Q: The target is an ADF-H domain-containing protein from Opisthokonta: MADVSDPSIAEAYLDVRNDKSETNWLLLDYESDRSDKLKLTQTGTGGLKELQEHLDDGKASFAYVRVTFSNDEQSTREKFALVVWIGPDCKVMRRAKVSVHTADVKNVLRVYSIEVAAREKDDLREEPIILRMRKAGGASYDGI

The starting nanobody, numbered sequentially along its chain, is: EVQLVESGGGLVQAGGSLRLSCVASGITIDDYLLAWYRQPPGNERDWVATIYKENIRYADSVKGRFTVSRDNAKNTLYLQMNSLEPEDTATYYCWDAFNDIWGQGTLVTVSS

The two are predicted to dock like this:
Amino acid sequence: MADVSDPSIAEAYLDVRNDKSETNWLLLDYESDRSDKLKLTQTGTGGLKELQEHLDDGKASFAYVRVTFSNDEQSTREKFALVVWIGPDCKVMRRAKVSVHTADVKNVLRVYSIEVAAREKDDLREEPIILRMRKAGGASYDGI
Amino acid sequence: EVQLVESGGGLVQAGGSLRLSCVASGITIDDYLLAWYRQPPGNERDWVATIYKENIRYADSVKGRFTVSRDNAKNTLYLQMNSLEPEDTATYYCWDAFNDIWGQGTLVTVSS
């Protein structure tokens, strides 16, 4: 069971969901290799590209990101992704717990369109993620 | 339709104790991240304590003096405040972090 009770986590979640806020991602890391306590490491405004710069190959992390994309001429959509990061050098004992801990994280990061299982930074490329987001919410076509 | 209603505030002498209650409706409190915040007169809200499942956290300023608990049968969150100091004077709020719902607050005044 992961400890998600740090109030900064829930506060950051609400900030990312706020479409009037410039904040569009948050990153959670474990406090240490031996702890199942999660902390808010950072938030940002640079979307998926900025988020991937902060992922560590030696860690497992959770992220939540607002992605904005064009729907038609004057319409944009905002959808949210839960990112479950397991770096290629993440320790076996940590990796084994991530699926169970994801359940606890989902209780705090409750509303999202897709879950992204990320193992390499290229898994956060914007174009494939936007395509998945268009499909997840039902059919939507750009009218250009 | 989530509602949180705080009660139990009042005037107390320094060194005294109070127990605050937050009665919830529209949620089952043992499944939610709940917190106590306080707003001193003329100041911003400060975090006091958080409870989620078995995990309880306290602000350093209240550790050892305040205790959070809940009674699931009454759907009520408690804040037991002991060894109160004038600096604890504030309006105390409970917060449902998952729904972003605040109670109306209960005033605690600690006199010397």
């Amino acid at each position: 069971m992961a400890d998600v009770s740090d109030p900064s986590i829930a506060e950051a979640y609400l900030d990312v969901r706020n479409d009037k806020s410039e904040t569009n991602w948050l990153l959670l890391d474990y406090e240490s290799d031996r702890s199942d306590k999660l902390k808010l490491t950072q938030t940002g405004t640079g979307g998926l590209k900025e988020l991937q710069e902060h992922l560590d190959d030696g860690k497992a992390s959770f992220a939540y990101v607002r992605v904005t994309f064009s729907n038609d001429e004057q319409s944009t959509r905002e959808k949210f992704a839960l990112v479950v990061w397991i770096g290629p050098d993440c320790k076996v004992m940590r990796r084994a717990k991530v699926s169970v801990h994801t359940a606890d994280v989902k209780n705090v990061l409750r509303v999202y369109s897709i879950e992204v299982a990320a193992r390499e930074k290229d898994d956060l490329r914007e174009e494939p993620i936007i395509l998945r987001m268009r499909k997840a919410g039902g059919a939507s076509y750009d009218g250009i | 339709e989530v509602q949180l209603v705080e009660s139990g505030g009042g005037l107390v002498q320094a060194g005294g104790s109070l127990r605050l209650s937050c009665v919830a409706s529209g949620i089952t409190i043992d499944d939610y991240l709940l917190a106590w915040y306080r707003q001193p007169p003329g100041n911003e809200r400060d975090w006091v304590a958080t409870i989620y499942k078995e995990n309880i956290r306290y602000a350093d300023s209240v550790k050892g003096r305040f205790t959070v608990s809940r009674d699931n049968a009454k759907n009520t969150l408690y804040l037991q405040m002991n060894s109160l100091e004038p600096e604890d004077t504030a309006t105390y709020y409970c917060w449902d972090a998952f729904n972003d719902i605040w109670g109306q607050g209960t005033l605690v005044t600690v006199s010397s």

A: All structures and binding effects here are computed predictions, not experimental findings.

Q: The binder's Tyr52, in CDR2, packs on target Val4 and hydrogen-bonds to Asn107. What does Tyr52Leu do to binding?

A: Predicted binding becomes stronger, making this mutant the current lead. Leucine rests against target Ser5 instead, which suggests that the hydrogen bond is dispensable and a nonpolar side chain suits this spot.

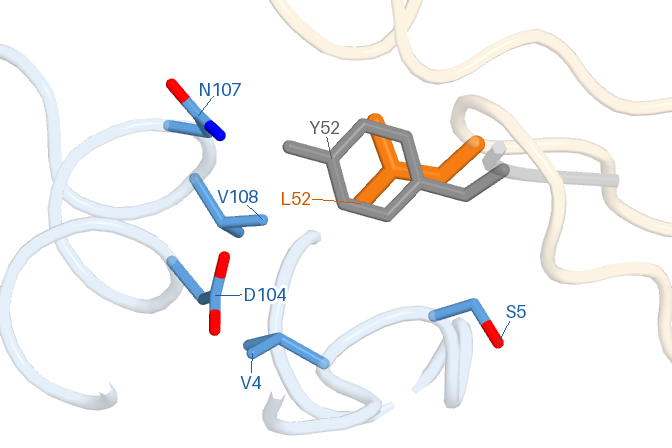
Tyr52Leu near target Val4, Ser5 and Asn107, with the old side chain gray, the new one orange and target residues blue. Throughout, dashed lines are the polar contacts of just the one model drawn; a bond that most other predictions lack is treated as absent in the text.

Q: In CDR1, Leu33 grazes target Val4, Ala10 and Val108. Asn55 in CDR2 packs on target Asp3, and Asp100 in CDR3 on target Leu14. How do Leu33Trp, Asn55Arg and Asp100Val change affinity?

A: They are predicted to lower it sharply, leaving no reliable pose. Tryptophan may be too bulky at 33, but any of the substitutions could be responsible.

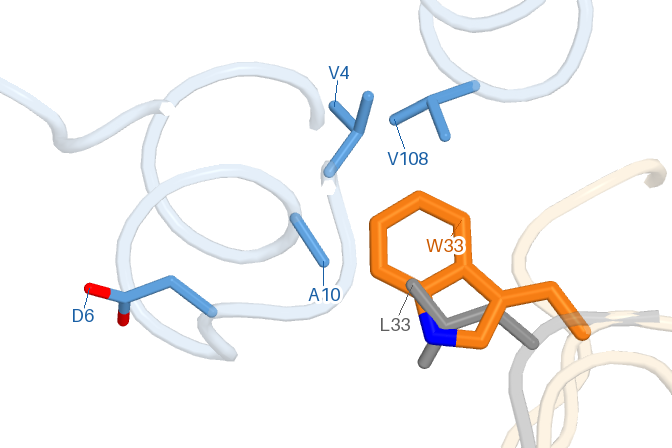
Leu33Trp beside target Val4, Asp6, Ala10 and Val108.

Q: Thr50 and Leu52 in CDR2 both touch target Ser5, while Asn99 in CDR3 has no steady contact. Would a mutant with Thr50Val, Leu52Tyr and Asn99Asp outcompete the current lead?

A: Yes, it is predicted to, and it takes over. Val50 brushes target Ser5 and Pro7, Tyr52 packs on Val4 and Ser5, and Asp99 has no steady partner. Swapping threonine's hydroxyl for a methyl may suit the nonpolar proline ring, though no substitution can be credited individually.

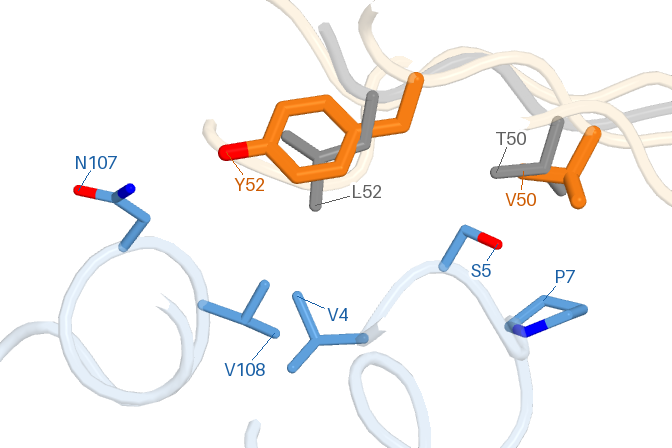
Leu52Tyr and Thr50Val near target Val4, Ser5 and Pro7.

Q: Val50 lightly touches target Ser5 and Pro7. In CDR3, Phe98 packs on target Val108 and Arg110, and Asp100 on Leu14. What follows from Val50Thr, Phe98Asn and Asp100Tyr?

A: Modelled binding becomes much weaker, with no dependable placement. A small, polar asparagine probably covers target Val108 poorly, although the other substitutions may contribute.

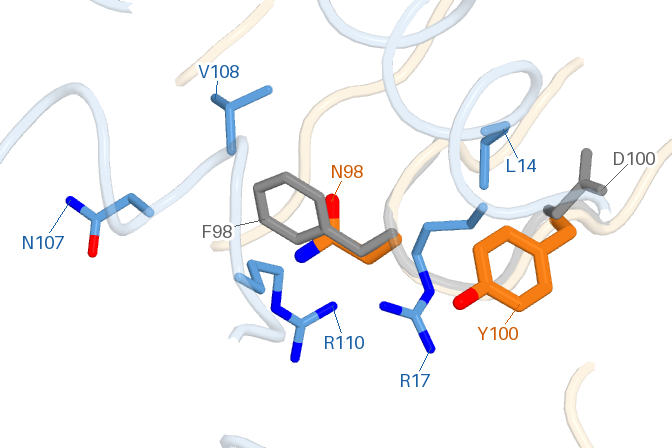
Asp100Tyr and Phe98Asn overlaid on the lead's pose, near target Leu14, Val108 and Arg110.

Q: Asp31 and Tyr32 in CDR1 make no lasting target contact, and Val50 skims target Ser5 and Pro7. How does affinity respond to Asp31Lys, Tyr32Asn and Val50Thr?

A: Predicted affinity falls steeply, and the pose becomes uncertain. Contacts explain little here: the cause could be an altered CDR1 shape or the hydroxyl restored at 50.

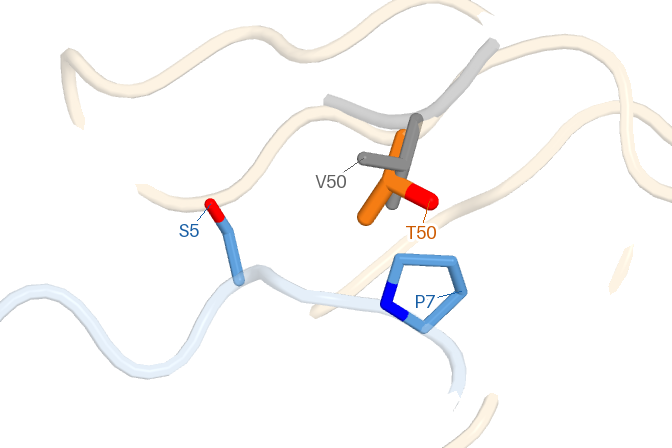
Val50Thr beside target Ser5 and Pro7.

Q: Asp30 in CDR1 has no steady contact. In CDR3, Ala97 just reaches target Ala10 and Leu14, and Phe98 lies on target Val108 and Arg110. Would Asp30Ser, Ala97Leu and Phe98Leu together beat the current lead?

A: No, this mutant is expected to lose heavily, and it has no trustworthy pose. Enlarging one CDR3 side chain while shrinking the next may spoil the fit in this version of the loop, which has tryptophan at 95.

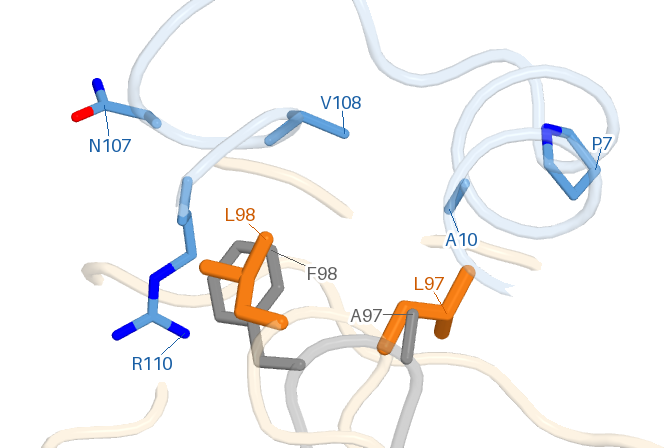
Phe98Leu and Ala97Leu near target Pro7, Ala10, Val108 and Arg110.

Q: Trp95 in CDR3 covers target Ala10, Glu11 and Leu14, Phe98 meets Val108 and Arg110, and the binder's Asp30 has no regular partner. What is the consequence of Asp30Ser, Trp95Arg and Phe98Leu?

A: Computed binding is far weaker, and no clear pose emerges. Removing two aromatic rings while 97 remains a small alanine may leave too little nonpolar contact.

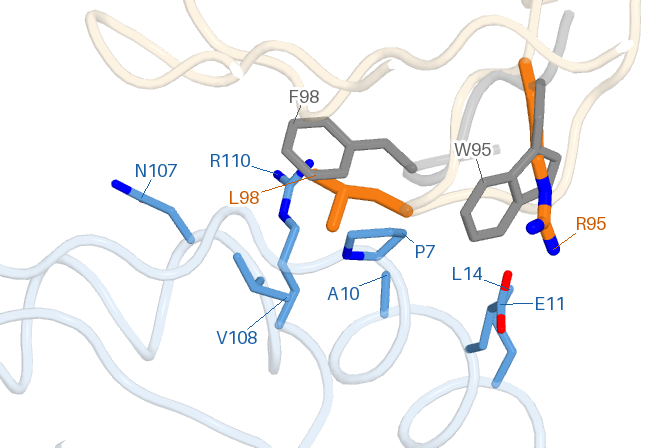
Phe98Leu and Trp95Arg near target Ala10, Glu11, Leu14, Val108 and Arg110.

Q: How does Trp95Arg alone change affinity, replacing the ring that lies on target Ala10, Glu11 and Leu14?

A: It lowers predicted affinity greatly, again without a settled pose. Arginine could in principle pair with target Glu11, but with these CDR3 neighbors that apparently cannot make up for the lost packing.

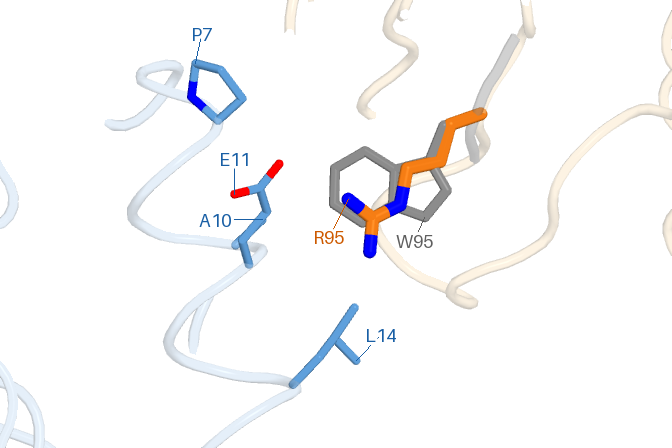
Trp95Arg overlaid on the lead's pose, beside target Ala10, Glu11 and Leu14.

Q: Trp95 and, lightly, Ala97 touch the target helix bearing Ala10 and Leu14, while Phe98 sits on target Val108 and Arg110. Would Trp95Arg, Ala97Leu and Phe98Leu together outcompete the current lead?

A: Yes, by a wide predicted margin, and this mutant becomes the lead. Arg95 forms a salt bridge with target Glu11, and Leu97 packs on Pro7 and Ala10. Leu98 keeps the packing on target Val108 and Arg110 and adds a backbone hydrogen bond to Arg110. The binder's Asp99 gains a salt bridge to that same arginine, while its Arg57 loses one to target Asp6.

Each substitution appeared earlier in a losing mutant, so they seem to depend on one another. Leu97 may restore packing lost with tryptophan, while arginine may leave room for Leu97.

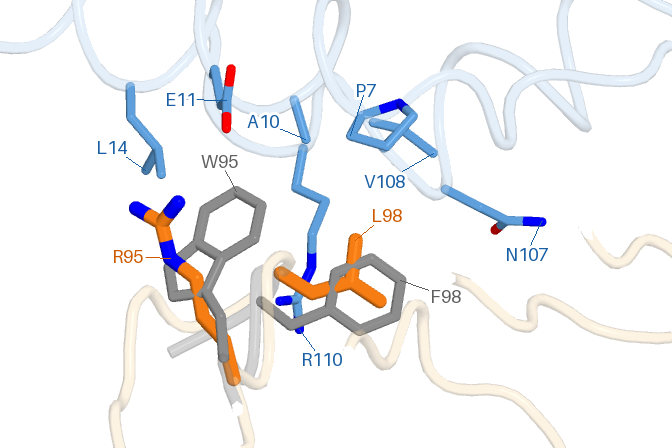
Phe98Leu and Trp95Arg among target Pro7, Ala10, Glu11, Val108 and Arg110.

Q: Asn55 touches target Asp3. Arg57, also in CDR2, forms a salt bridge with that aspartate, hydrogen-bonds to target Ser5 and packs on Asp6. Leu97 rests on target Pro7 and Ala10. What do Asn55Asp, Arg57Phe and Leu97Phe do to binding?

A: Predicted binding becomes weaker, and the nanobody docks differently. Asp55 now touches target Leu14 and pairs with Arg110, Phe57 lies on Ala10, Tyr13, Leu14, Val108 and Arg110, and Phe97 meets Glu11 and Asp15. Removing a positive charge and adding a negative one probably makes CDR2 a poor match for the target's acidic N-terminal stretch.

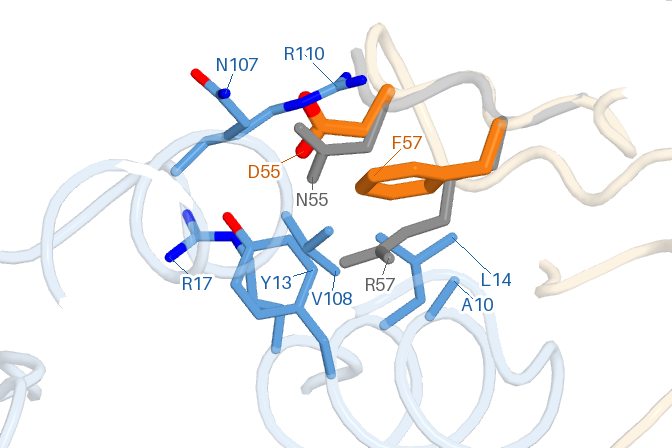
Arg57Phe and Asn55Asp, with the old binder laid onto the mutant's pose, near target Tyr13, Leu14, Val108 and Arg110.

Q: The binder's Asp30 has no steady target contact. How does Asp30Ser alone affect affinity?

A: Predicted affinity is about unchanged, so the lead stays. Serine finds no partner either, suggesting that this substitution was not the main problem in the earlier mutants carrying it.

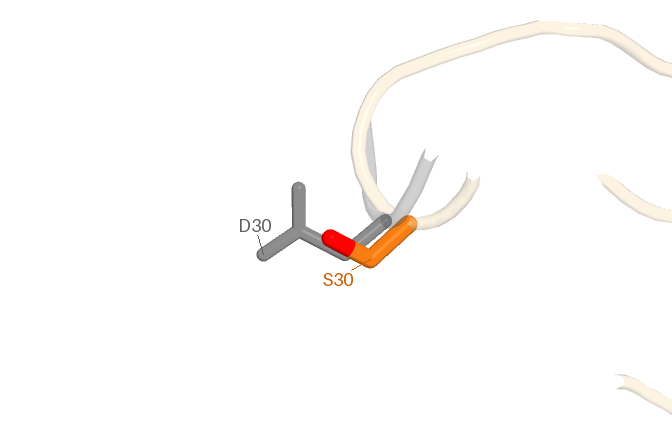
Asp30Ser, with no target residue close enough to draw.

Q: Leu97 packs on target Pro7 and Ala10, Leu98 holds Val108 and Arg110, and Asp99 pairs with Arg110. Would Leu97Gln, Leu98Phe and Asp99Glu win against the current lead?

A: No, the prediction is a heavy loss with no credible pose. Glutamine puts a polar group on a nonpolar patch, and the larger residues at 98 and 99 may disturb the fit around target Arg110. Their effects cannot be separated.

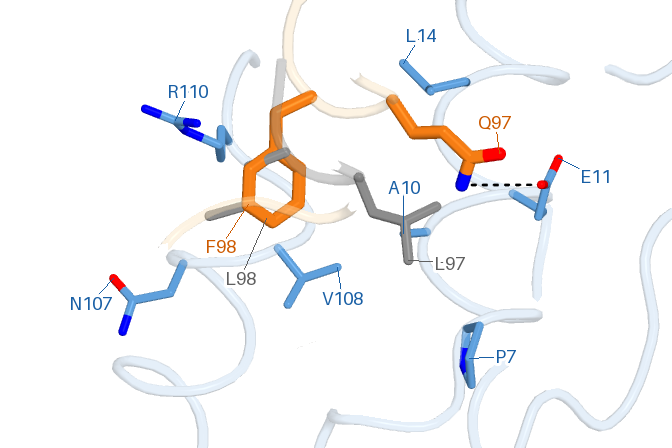
Leu98Phe and Leu97Gln near target Pro7, Ala10, Val108 and Arg110.

Q: Tyr52 now packs on target Ser5 and Val108. What consequence does Tyr52Arg have?

A: Modelled binding becomes much weaker. Arg52 touches target Asn107 instead, and the binder's Arg57 regains its salt bridge to target Asp6, evidently without compensating. Since leucine and tyrosine both served in earlier leads, this position probably prefers uncharged packing.

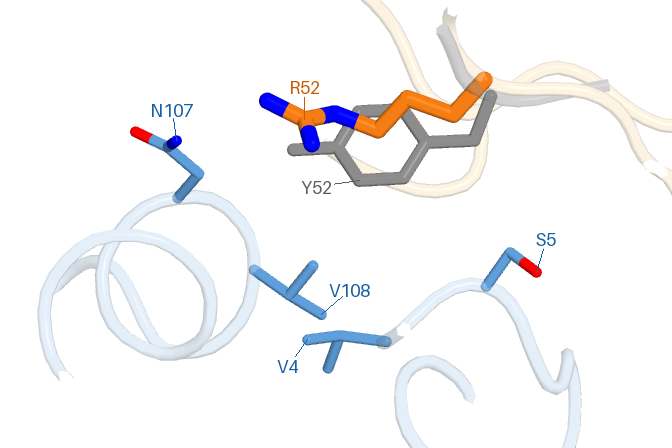
Tyr52Arg near target Ser5, Asn107 and Val108.

Q: Val50 sits on target Pro7, Arg95 pairs with Glu11, and Leu97 covers Pro7 and Ala10. How do Val50Thr, Arg95Trp and Leu97Ala change affinity?

A: Expected affinity drops sharply, with no reliable pose. Although all three residues come from the starting nanobody, restoring them removes the charge pairing with target Glu11 and probably thins the cover over Pro7.

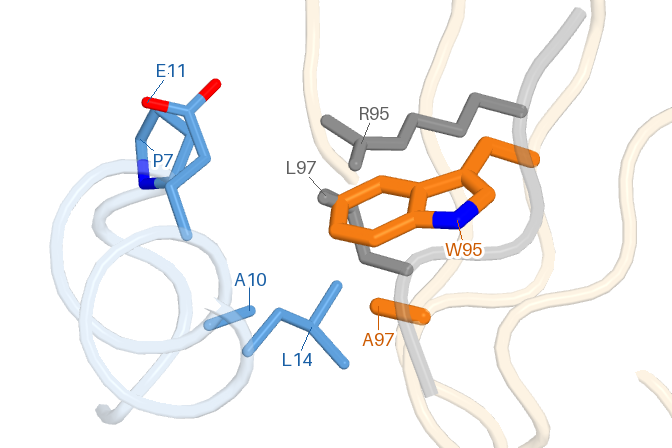
Arg95Trp and Leu97Ala near target Pro7, Ala10, Glu11 and Leu14.

Q: Tyr52 contacts target Ser5 and Val108, Asn55 contacts Asp3, and Asp100 contacts Leu14. Would Tyr52His, Asn55Arg and Asp100Pro outcompete the current lead?

A: No, they are predicted to fall far behind, and the placement is uncertain. Histidine is more polar than tyrosine, and proline could distort CDR3. Arginine near target Asp3 looks attractive, yet both mutants carrying it fare badly, each with other substitutions that might be responsible.

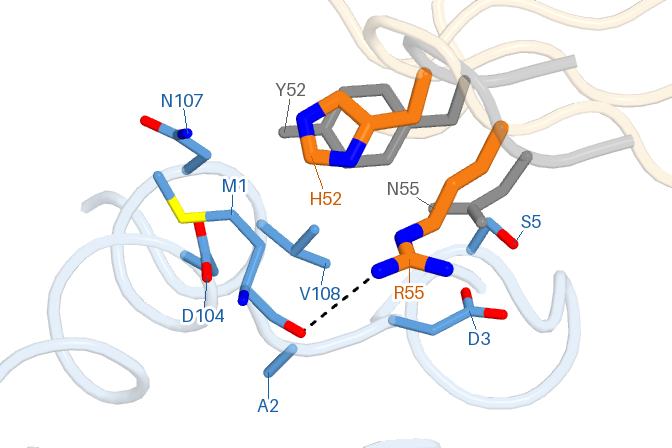
Asn55Arg and Tyr52His near target Asp3, Ser5, Asn107 and Val108.

Q: Tyr52 lies on target Ser5 and Val108, Arg57 engages Asp3, Ser5 and Asp6, and Leu97 meets Pro7 and Ala10. What happens with Tyr52Phe, Arg57Lys and Leu97Ala?

A: Computed binding weakens greatly, with no convincing pose. Lysine keeps the charge but lacks arginine's broad hydrogen-bonding group, and alanine gives up nonpolar bulk. Either could matter, and the effect of losing tyrosine's hydroxyl is unresolved.

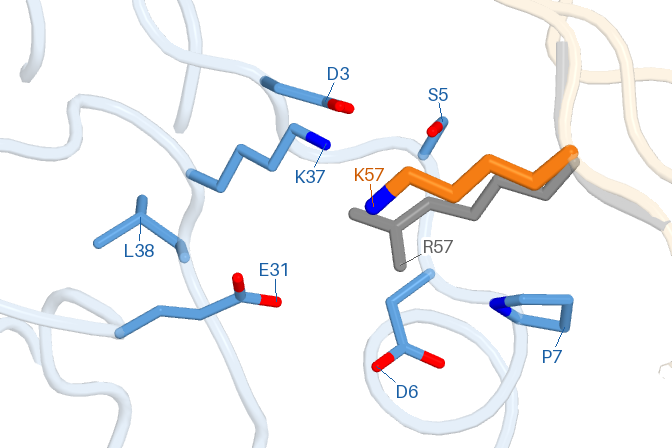
Arg57Lys overlaid on the lead's pose, near target Asp3, Ser5 and Asp6.

Q: Arg95 pairs with target Glu11, Leu97 packs on Pro7 and Ala10, and Leu98 on Val108 and Arg110. How do Arg95Pro, Leu97Asp and Leu98Ile affect affinity?

A: Predicted affinity is far lower, and no dependable pose remains. Proline cannot form the salt bridge, and aspartate brings a negative charge to a nonpolar patch near target Glu11. Isoleucine's share is unclear.

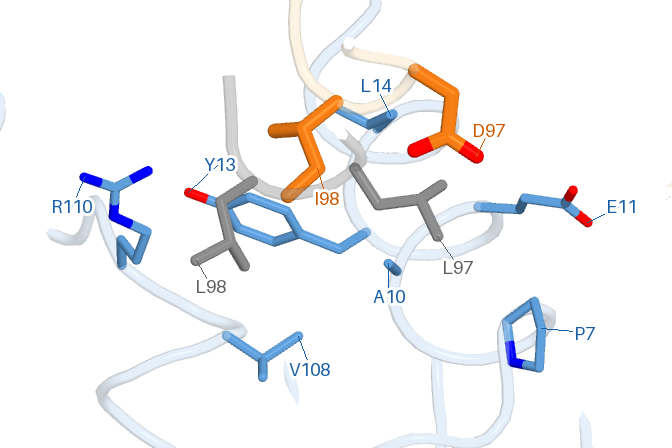
Leu97Asp and Leu98Ile overlaid on the lead's pose, near target Pro7, Ala10, Glu11 and Val108.

Q: Glu54 in CDR2 has no lasting target contact. Would Glu54Arg outcompete the current lead?

A: Probably not; they are predicted to be evenly matched, and the lead stays. Arg54 also lacks a partner, although the binder's Asn55 gains a hydrogen bond to target Asp3. Reversing a charge seems to matter little at a position that does not engage the target.

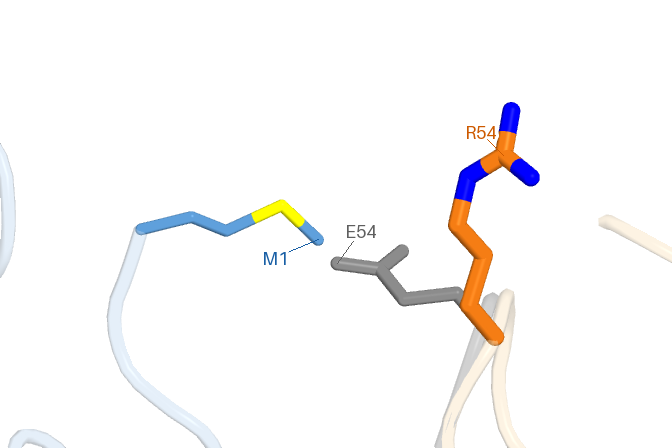
Glu54Arg with target Met1.

Q: Which design comes out best overall?

A: The one carrying Thr50Val, Trp95Arg, Ala97Leu, Phe98Leu and Asn99Asp, with Tyr52 as at the start. It has a confidently modelled interface and is predicted to bind far better than the starting nanobody: EVQLVESGGGLVQAGGSLRLSCVASGITIDDYLLAWYRQPPGNERDWVAVIYKENIRYADSVKGRFTVSRDNAKNTLYLQMNSLEPEDTATYYCRDLLDDIWGQGTLVTVSS

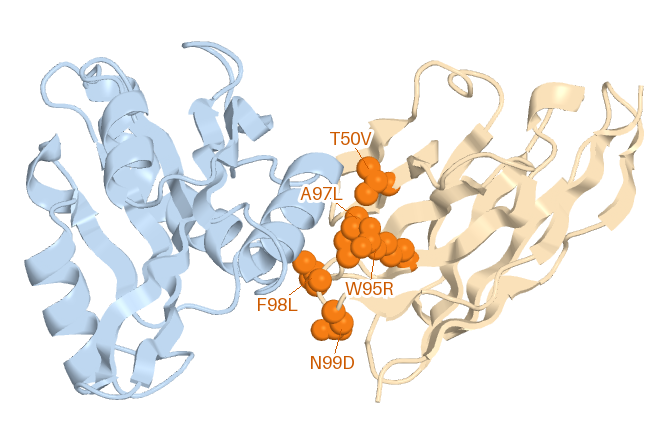
The final complex, with the target pale blue, the binder pale orange and side chains that differ from the start as orange spheres.

Q: What does this target want from a binder?

A: The predictions favor a CDR3 that combines nonpolar packing with matched charges: Arg95 for target Glu11, Leu97 for Pro7 and Ala10, Leu98 for Val108 and Arg110, and Asp99 for Arg110. The residues at 95, 97 and 98 appear to work as a set.

In CDR2, they favor nonpolar Val50 on target Pro7, an uncharged packing residue such as tyrosine at 52, and Arg57 facing the acidic stretch around target Asp3. Framework Tyr37 hydrogen-bonds to target Glu11 and Trp47 packs on Pro7, though neither was varied. The binder's Leu33, Asn55 and Asp100 add contacts with target Ser5, Asp3 and Leu14, respectively, while positions 30 and 54 tolerate the substitutions tried.

The predictions argue against arginine at 52, and against arginine at 95 without its two leucine partners. Less certainly, because these changes came in combinations, they disfavor replacing Arg57, returning threonine to 50, or putting a small or polar residue at 97 alongside Arg95.